# A nanobody on the strands of an NTF2 family protein

The surface we are going to look at is a patch of β-strands on a nuclear transport factor 2 (NTF2) family protein from Sphingomonas sp. Leucine, valine, isoleucine and tyrosine side chains lie there alongside polar and charged ones, and a nanobody was modelled over them. Every structure and every effect on binding described here came from computation, and none from measurement.

The target sequence: MKTLSFVRRTSVIAAAIFAVAATPVFAQTDARVAAEIIKLAQAQIDATVAQRPVTERMSAISEDYTLFQAFSNTRIDGKDAVVALNSATDLGGGKTLVTRMLNSRVQVYGDMAILTYNTYSINQDREGATSAEQARVTRVYAQRGGRWQNVHTHISRPAMPN

The starting nanobody: QVQLQESGGGLVQAGGSLRLSCVASGRTLAESLNVWFRQAPGKERKFVAAIVDEETLYAESVKGRFTISRDNAKNTVHLQMNSLKPEDTAVYYCHSRHLKTKKAYWGKGTQVTVSS

Backbone model:
Amino acid sequence: MKTLSFVRRTSVIAAAIFAVAATPVFAQTDARVAAEIIKLAQAQIDATVAQRPVTERMSAISEDYTLFQAFSNTRIDGKDAVVALNSATDLGGGKTLVTRMLNSRVQVYGDMAILTYNTYSINQDREGATSAEQARVTRVYAQRGGRWQNVHTHISRPAMPN
Amino acid sequence: QVQLQESGGGLVQAGGSLRLSCVASGRTLAESLNVWFRQAPGKERKFVAAIVDEETLYAESVKGRFTISRDNAKNTVHLQMNSLKPEDTAVYYCHSRHLKTKKAYWGKGTQVTVSS
């Protein structure tokens, strides 16, 4: 139900009242942003699995990007440092065979958005042995110049009982 | 010692189906990461599908056509291959890595040939 004549000056009405079909403009914008953000993250996963050039894998990150990796306490600062890390990993001969993005959710806050998801990945080392990896991922996006850029990623792994 | 034996390969026409099996002896596949790979002549070995715990994962080229499963009672991993294409022609290898010991094993492979 759409009501352009919602009486703004009457102490209103309303009631009963009552929009069933209307999706608020804000909510439609959030759904569109969420779809775009998930598409960007999936494209990075796909490029990594396909072993595409580092520049393609990094196409959505910002120049001031920051990263926490699962196995290091050190924050990596800047796109150049992350490109160097990915290039060194490629020379090591390891590869990601598949990654599933699971349980994804996008929270939109104006020109910022937070994407959270779980991953399940199968990796292969230089000797051909495989491993499975689970992770929790948070990505923060900012809209700059009409484009969504990934400005921060945090990756952690679940603690394993021992 | 642990041995993996693939079976179910053969010649099939495009659009057909095959079911591959990988039977393990000496180690339980339920406690392993189990992976199917394939290798076409002159090409590198490529990932096809994996099963670990209750999760299944697929290469994009086979998603929706292939299904990996595990029968714990028979200590067997299966690859159901439907809607087969000539591009699926390869030797299919079973790979298993035990999650705790990290020891990895390979089968000897089974040939799948899809004619047009």
């Amino acid at each position: 139900m759409k009501t352009l004549s919602f009486v703004r000056r009457t102490s209103v009405i309303a009631a009963a009242i009552f929009a069933v079909a209307a999706t608020p403009v804000f909510a439609q914008t959030d759904a569109r942003v969420a779809a775009e953000i998930i598409k960007l993250a999936q494209a990075q996963i796909d490029a990594t699995v396909a072993q595409r050039p580092v520049t393609e894998r990094m196409s959505a990150i910002s120049e001031d990007y920051t990263l926490f990796q699962a196995f290091s306490n050190t924050r990596i600062d800047g796109k150049d440092a992350v490109v160097a890390l990915n290039s060194a990993t490629d020379l090591g001969g390891g590869k990601t065979l598949v990654t599933r993005m699971l349980n994804s959710r996008v929270q939109v806050y104006g020109d910022m958005a937070i994407l959270t998801y779980n991953t399940y990945s199968i990796n292969q080392d230089r000797e051909g042995a495989t491993s499975a990896e689970q992770a929790r991922v948070t990505r923060v996006y900012a809209q700059r110049g009409g484009r969504w850029q990934n400005v921060h990623t945090h990756i952690s792994r679940p603690a394993m009982p021992n | 010692q642990v041995q993996l034996q693939e079976s179910g390969g053969g010649l099939v026409q495009a659009g057909g189906s095959l079911r591959l099996s990988c039977v393990a002896s000496g180690r339980t596949l339920a406690e392993s990461l189990n992976v199917w790979f394939r290798q076409a002549p002159g090409k590198e070995r490529k990932f096809v599908a994996a099963i670990v715990d209750e999760e299944t994962l697929y290469a994009e080229s086979v998603k929706g056509r292939f299904t990996i499963s595990r029968d714990n009672a028979k200590n067997t991993v299966h690859l159901q291959m439907n809607s087969l294409k000539p591009e699926d022609t390869a030797v299919y290898y079973c790979h298993s890595r035990h999650l705790k010991t990290k020891k990895a094993y390979w089968g000897k492979g089974t040939q799948v040939t899809v004619s047009s």

Positions are numbered sequentially along each chain, without an antibody numbering scheme.

At the start, the binder's CDR2 lay across the target's V98, R100, Y120 and I122, while CDR1 and CDR3 converged on the target's T130. From the framework, F37 and F47 rested against the target's L97, and E44 formed a salt bridge with the target's K95. At each step, a script mutated the binder and compared the variant with the baseline, meaning the best design up to that point.

## Around the target's T130 and I122

The first step changed V to G at position 35 and R to K at position 97, and the pair was predicted to be strongly deleterious. In the baseline, V35 of CDR1 had packed against the target's T130, and R97 of CDR3 had hydrogen-bonded to that residue's backbone. The variant could not be placed on the target with confidence, so there were no new contacts to read. Glycine removes a side chain and loosens the backbone, while lysine keeps the positive charge, but this step alone could not separate their effects.

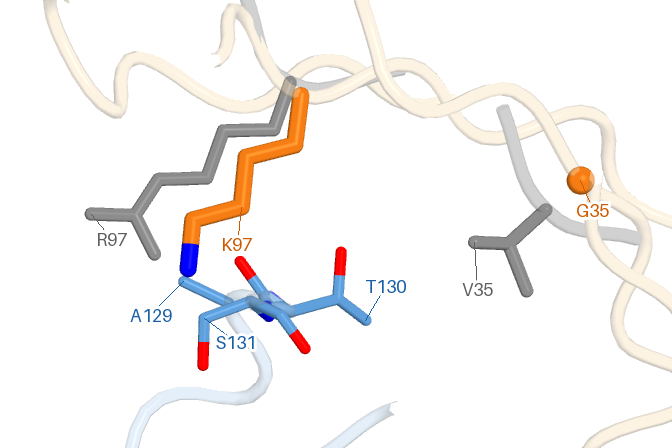
V to G at position 35 and R to K at position 97, overlaid on the baseline pose near the target's A129, T130 and S131, with old side chains in gray, new ones in orange and target residues in blue. Dashes in these pictures mark polar contacts in a single prediction; the discussion ignores those that don't recur across predictions.

Next came V to I at position 35 with L to Y at position 57. This variant scored far below the baseline, and it too lacked a reliable pose. V35 had sat against the target's T130, and L57 of CDR2 among the target's V98, R100, Y120 and I122. Both replacements add bulk, and tyrosine also brings a hydroxyl that is costly to bury without a partner. Either could have disturbed the fit.

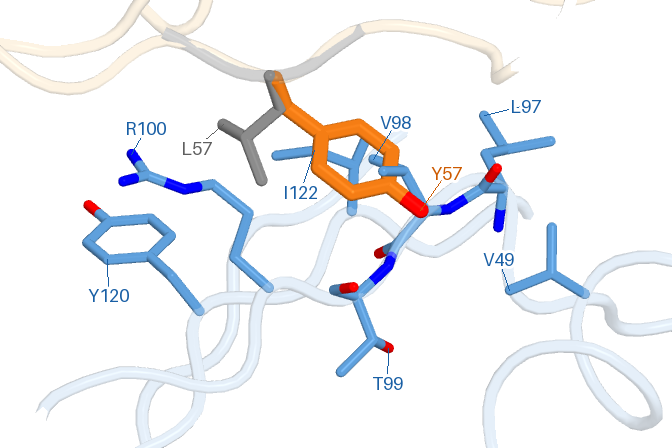
L to Y at position 57, superimposed on the baseline pose beside the target's V98, R100, Y120 and I122.

The third step made R to K at position 97 on its own, and it was predicted to be neutral. Lysine formed the same hydrogen bond to the backbone of the target's T130, so either long, positively charged donor seemed to serve. Looking back, that points to the glycine at position 35 as the likelier cause of the first result. The baseline kept its arginine.

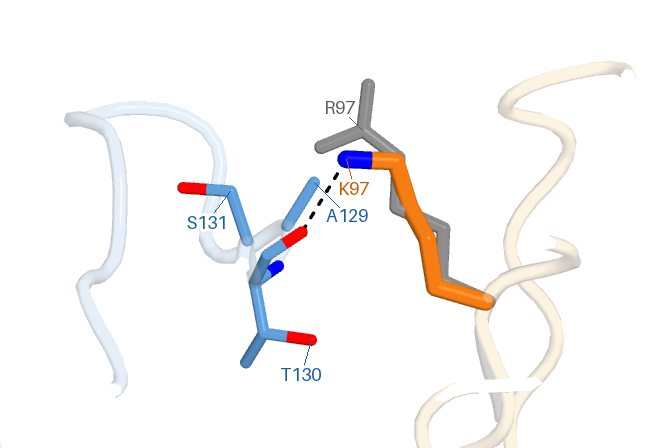
R to K at position 97, with the target's A129, T130 and S131.

Then L to P at position 33 was combined with L to T at position 57, which was expected to reduce affinity sharply. Both leucines had been well engaged: L33 of CDR1 with the target's I122, T130 and S131, and L57 with the patch around Y120. No trustworthy arrangement of the complex emerged. Proline constrains a loop and threonine is shorter and more polar than leucine, so the variant plausibly gave up hydrophobic packing in two places.

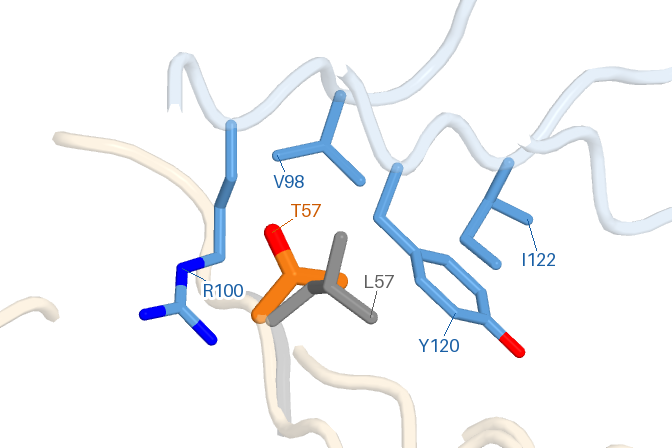
L to T at position 57, laid onto the baseline pose near the target's V98, R100, Y120 and I122.

## CDR2 and the target's R100 and Y120

In step five, V to I at position 52 and T to L at position 56 were together predicted to weaken binding. V52 had touched the target's Y120 and A132, whereas isoleucine touched only Y120. Position 56 kept its hydrogen bond to the target's R100, which runs through the binder's backbone and needs no particular side chain. Next door, though, the binder's D53 lost its hydrogen bond to Y120. Perhaps the larger residues nudged the loop out of position.

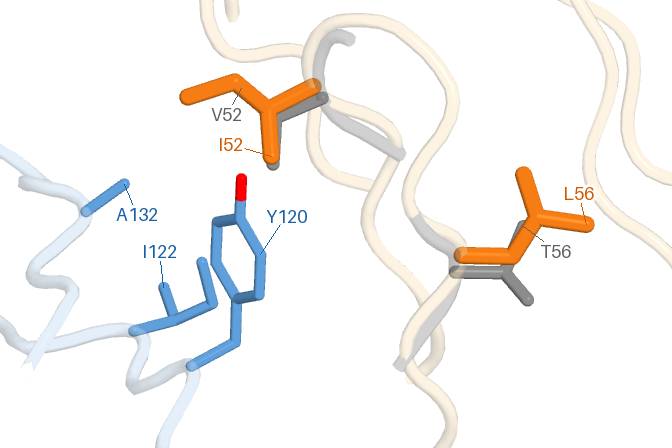
V to I at position 52 and T to L at position 56, with the target's Y120, I122 and A132.

Step six was a single mutation, L to F at position 57, and it was predicted to strengthen binding. Phenylalanine met the same target residues as leucine had: V98, R100, Y120 and I122. The likely explanation is a better fit, with a broad, nonpolar ring covering that patch more fully. The earlier tyrosine differed only by a hydroxyl, but it had arrived with a mutation at position 35, so we cannot conclude that the hydroxyl was at fault. F57 entered the baseline.

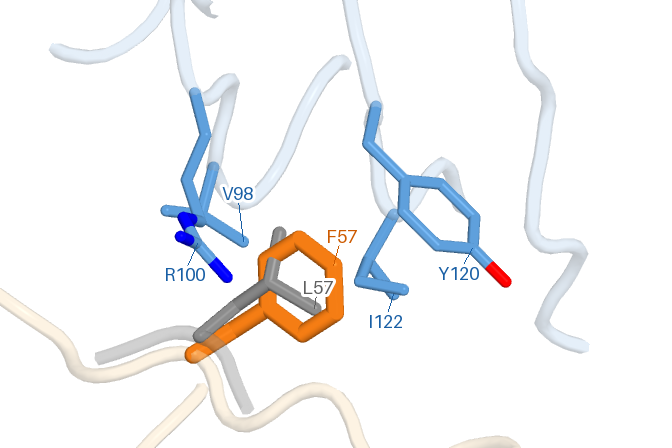
L to F at position 57, among the target's V98, R100, Y120 and I122.

The following step made E to Y at position 55 and A to S at position 104, and the result scored above the baseline. E55 had formed a salt bridge with the target's R100 and leaned on Y120. Tyrosine gave up the salt bridge and packed against the target's L102 and Y120. Over in CDR3, alanine had made no lasting contact, and serine only grazed the target's A129. An exposed salt bridge competes with water, so aromatic packing may have been worth more, although the gain belongs to the pair. Both mutations were carried forward.

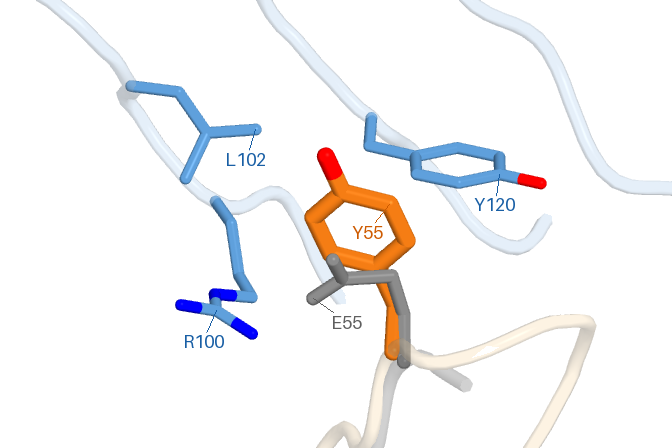
E to Y at position 55, with the target's R100, L102 and Y120.

## The loops flanking the strands

With T to L at position 56 and S to F at position 104, the prediction was neutral. Leucine preserved the backbone hydrogen bond to the target's R100, and phenylalanine settled onto the target's A129, which serine had scarcely reached. Either both mutations mattered little, or a gain at one site offset a cost at the other. The baseline stayed as it was.

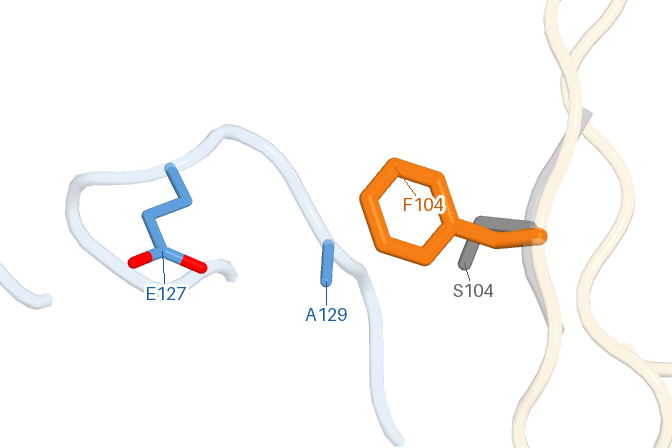
S to F at position 104, beside the target's E127 and A129.

The same sites then received T to I at position 56 and S to P at position 104, a combination predicted to weaken binding greatly. Proline did pack against the target's A129, but position 56 lost its backbone hydrogen bond and was left just brushing the target's R100. So even a backbone contact can depend on the sequence around it. Isoleucine may have shifted CDR2, or proline may have reshaped CDR3 and altered how the whole binder sat.

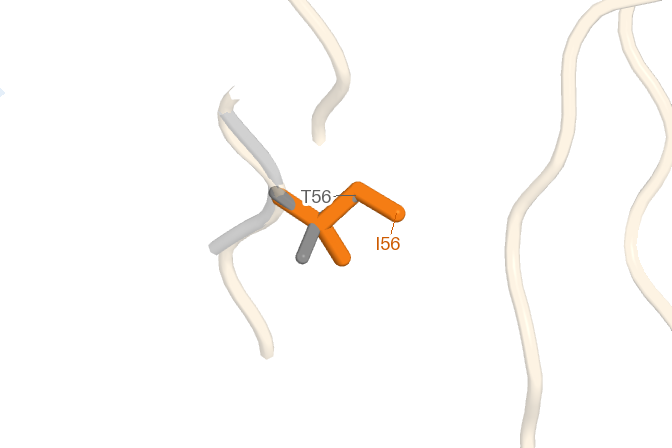
T to I at position 56, with no target residue near enough to be drawn.

Step ten made A to G at position 30 in CDR1 and K to V at position 103 in CDR3. It scored about level with the baseline. Neither position held a steady contact with the target before or after, which probably explains the indifference. Neither mutation was kept.

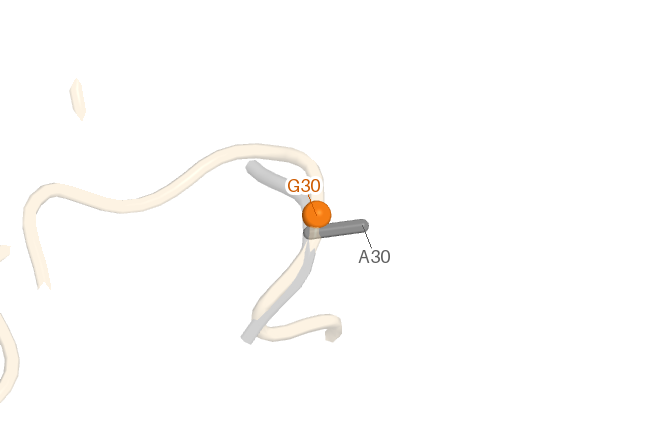
A to G at position 30, where no target residue lies close enough to appear.

D to L at position 53, made alone, was predicted to be highly deleterious. The aspartate had hydrogen-bonded to the target's Y120, and leucine hardly touched that residue. The two side chains are similar in shape, but leucine has no oxygen to accept a hydrogen bond. This part of CDR2 evidently needed a polar partner for the tyrosine, and the aspartate may also have helped the loop hold its turn.

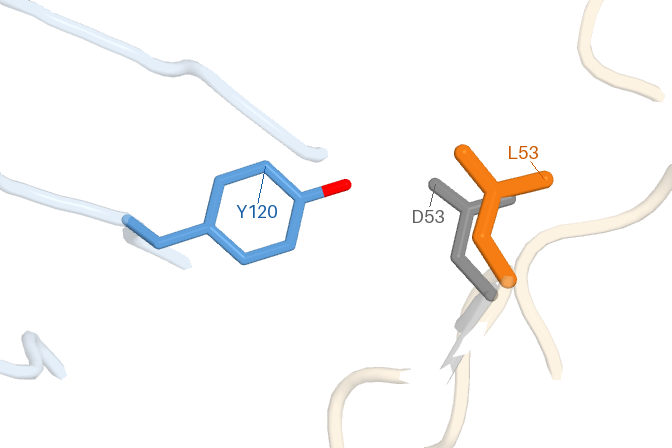
D to L at position 53, next to the target's Y120.

## The target's stretch from E127 to A132

Step twelve paired H to Q at position 95 with S to F at position 104, and it was expected to enhance affinity. H95 of CDR3 had packed against the target's T130 and hydrogen-bonded to it. Glutamine did both and added hydrogen bonds to the backbone of the target's G128 and T130. Its flexible amide can donate and accept at once, which suits exposed backbone. Phenylalanine again rested on the target's A129. Since F104 had earlier been part of a neutral pair, it is tempting to credit glutamine, but neither mutation was made alone. Both joined the baseline.

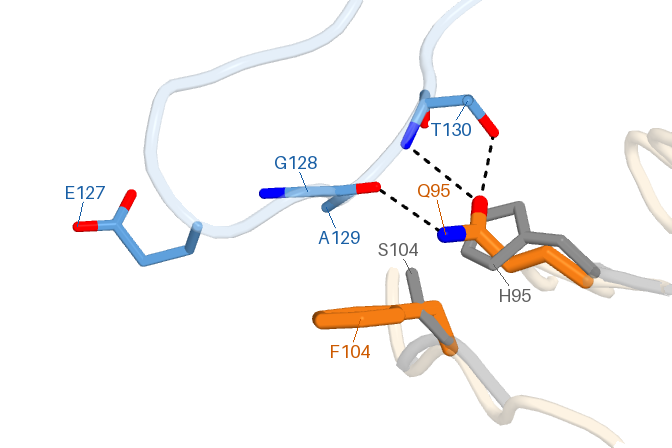
H to Q at position 95 and S to F at position 104, along the target's E127, G128, A129 and T130.

After that, L to S at position 33 and F to W at position 104 scored far below the baseline. L33 had by now been spanning the target's I122, T130, S131 and A132, and serine kept only a faint touch on T130. Tryptophan retained the target's A129 and extended to E127. The contacts suggest that losing the leucine's packing outweighed anything the bigger ring offered, though tryptophan could have carried a cost of its own.

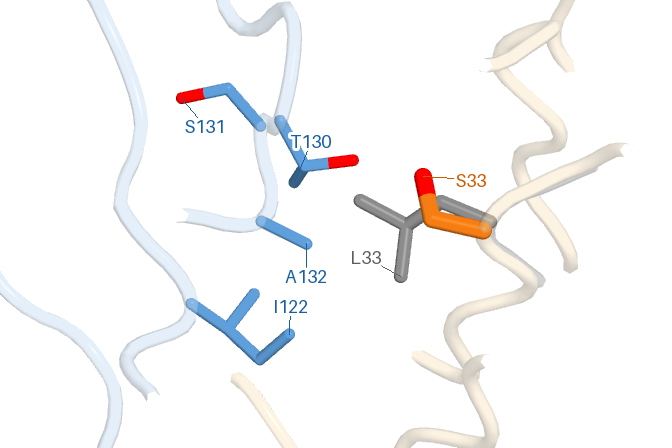
L to S at position 33, facing the target's I122, T130, S131 and A132.

The next mutations, T to I at position 56 and Q to H at position 95, were expected to reduce affinity. Histidine still packed on and bonded to the target's T130, but the bonds to the backbone of G128 and T130 disappeared. Isoleucine kept the backbone bond to the target's R100 this time, while the binder's D53 lost its bond to Y120. The result fits a preference for glutamine, but the disturbance in CDR2 could also account for it.

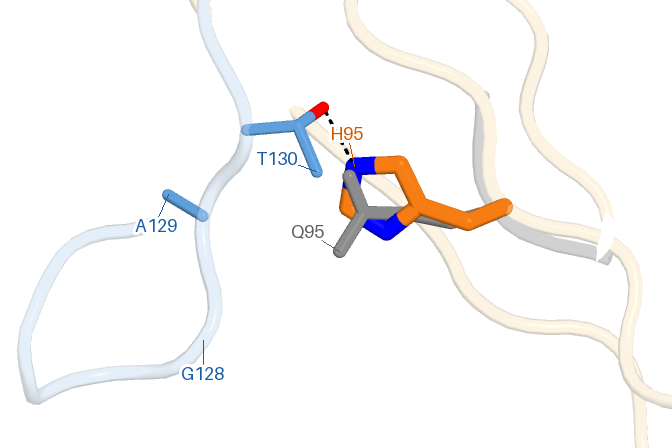
Q to H at position 95, near the target's G128, A129 and T130.

## Between the target's Y120 and T130

Step fifteen made V to L at position 35 and Y to E at position 55, and the prediction was deleterious. Leucine packed on the target's T130 as valine had. Glutamate, like the tyrosine, touched the target's Y120, and it restored the salt bridge with R100. Meanwhile the binder's Q95 lost its packing and its backbone bond at T130, and the binder's R97 came to lie against that threonine. The longer leucine may have crowded the glutamine. Whatever the cause, the recovered salt bridge did not make up the difference.

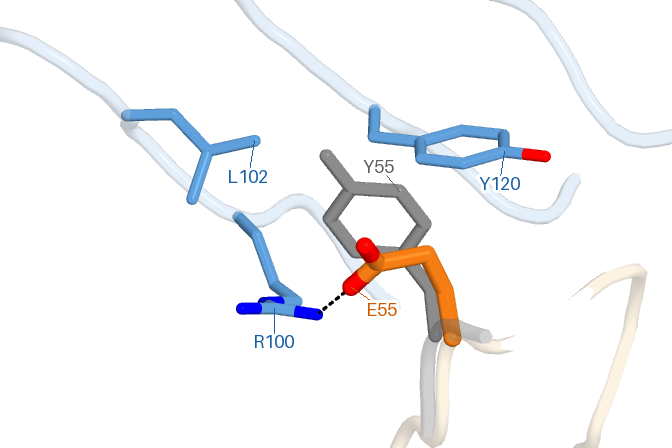
Y to E at position 55, with the target's R100, L102 and Y120.

F to I at position 104, on its own, was predicted to weaken binding. Isoleucine still packed against the target's A129, but over in CDR1 the binder's L33 lost contact with the target's I122. Here we have direct evidence that the side chain at 104 mattered. A flat ring may seat the binder better than a branched chain does, although the contacts do not show how the effect reached L33.

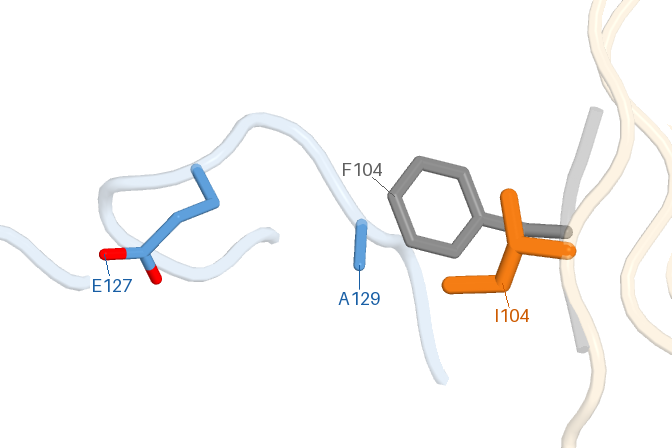
F to I at position 104, beside the target's E127 and A129.

Then came L to H at position 33 with Y to D at position 55, which scored below the baseline. Histidine kept only the target's S131 from the leucine's broad footprint. Aspartate stayed against the target's Y120 without forming a salt bridge, and the binder's V52 and D53 both lost their hold on that tyrosine. The binder's R97 gained contact with the target's A129, and F104 with E127. Putting polar residues in place of these larger nonpolar surfaces may have tipped the binder toward CDR3 and away from Y120.

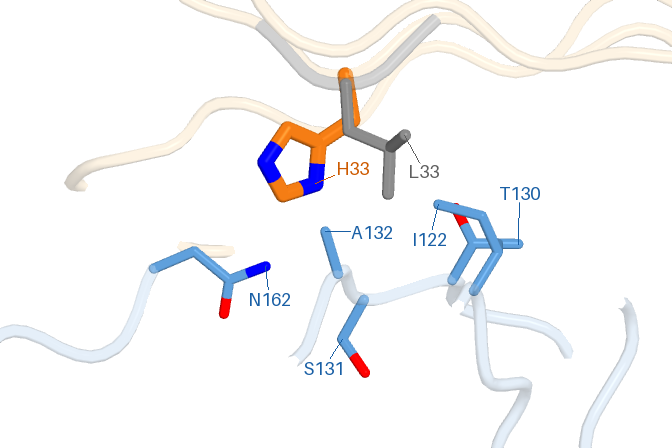
L to H at position 33, with the target's I122, T130, S131 and A132.

## The whole interface

The best design overall was the one from step twelve: QVQLQESGGGLVQAGGSLRLSCVASGRTLAESLNVWFRQAPGKERKFVAAIVDEYTFYAESVKGRFTISRDNAKNTVHLQMNSLKPEDTAVYYCQSRHLKTKKFYWGKGTQVTVSS

It differed from the start by E to Y at position 55, L to F at position 57, H to Q at position 95 and A to F at position 104, the last by way of serine. It scored far above the starting nanobody, and its interface was predicted with confidence. In that model, Y55 packed on the target's Y120 without the earlier L102 contact, and neither of the original salt bridges appeared.

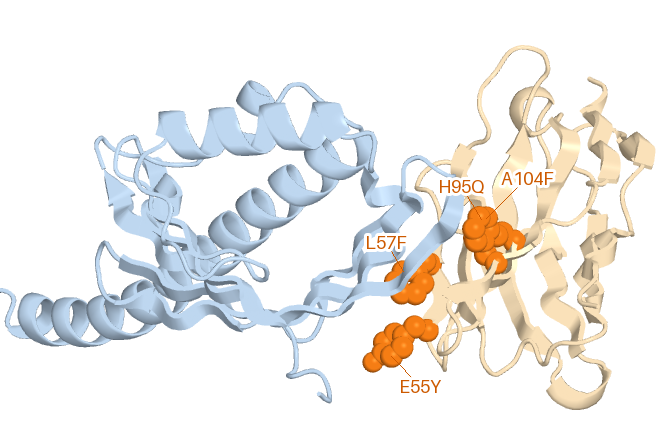
The final complex, with the target in pale blue, the binder in pale orange and the side chains that differ from the start as orange spheres.

So what does this target want from a binder? The predictions favor nonpolar cover over the target's V98, Y120 and I122, with phenylalanine at binder position 57 and, less certainly, tyrosine at 55. They favor aspartate at 53 as a hydrogen-bond partner for Y120, and a backbone at 56 placed to bond with the target's R100. The framework's F37 and F47 covered the target's L97 in both the starting and final models, but were never varied.

Around the target's T130, the predictions favor leucine at binder position 33, valine at 35, glutamine at 95 to reach the target's backbone, and arginine or lysine at 97. Against the target's A129, they prefer phenylalanine to isoleucine at 104.

The clearest thing to avoid is a hydrophobic replacement for D53. The predictions also argue against polar residues or proline at 33, resizing V35, an acidic residue at 55, isoleucine at 52 or 56, threonine at 57 and proline at 104. Each of those was seen only alongside another mutation, so they are cautions rather than rules.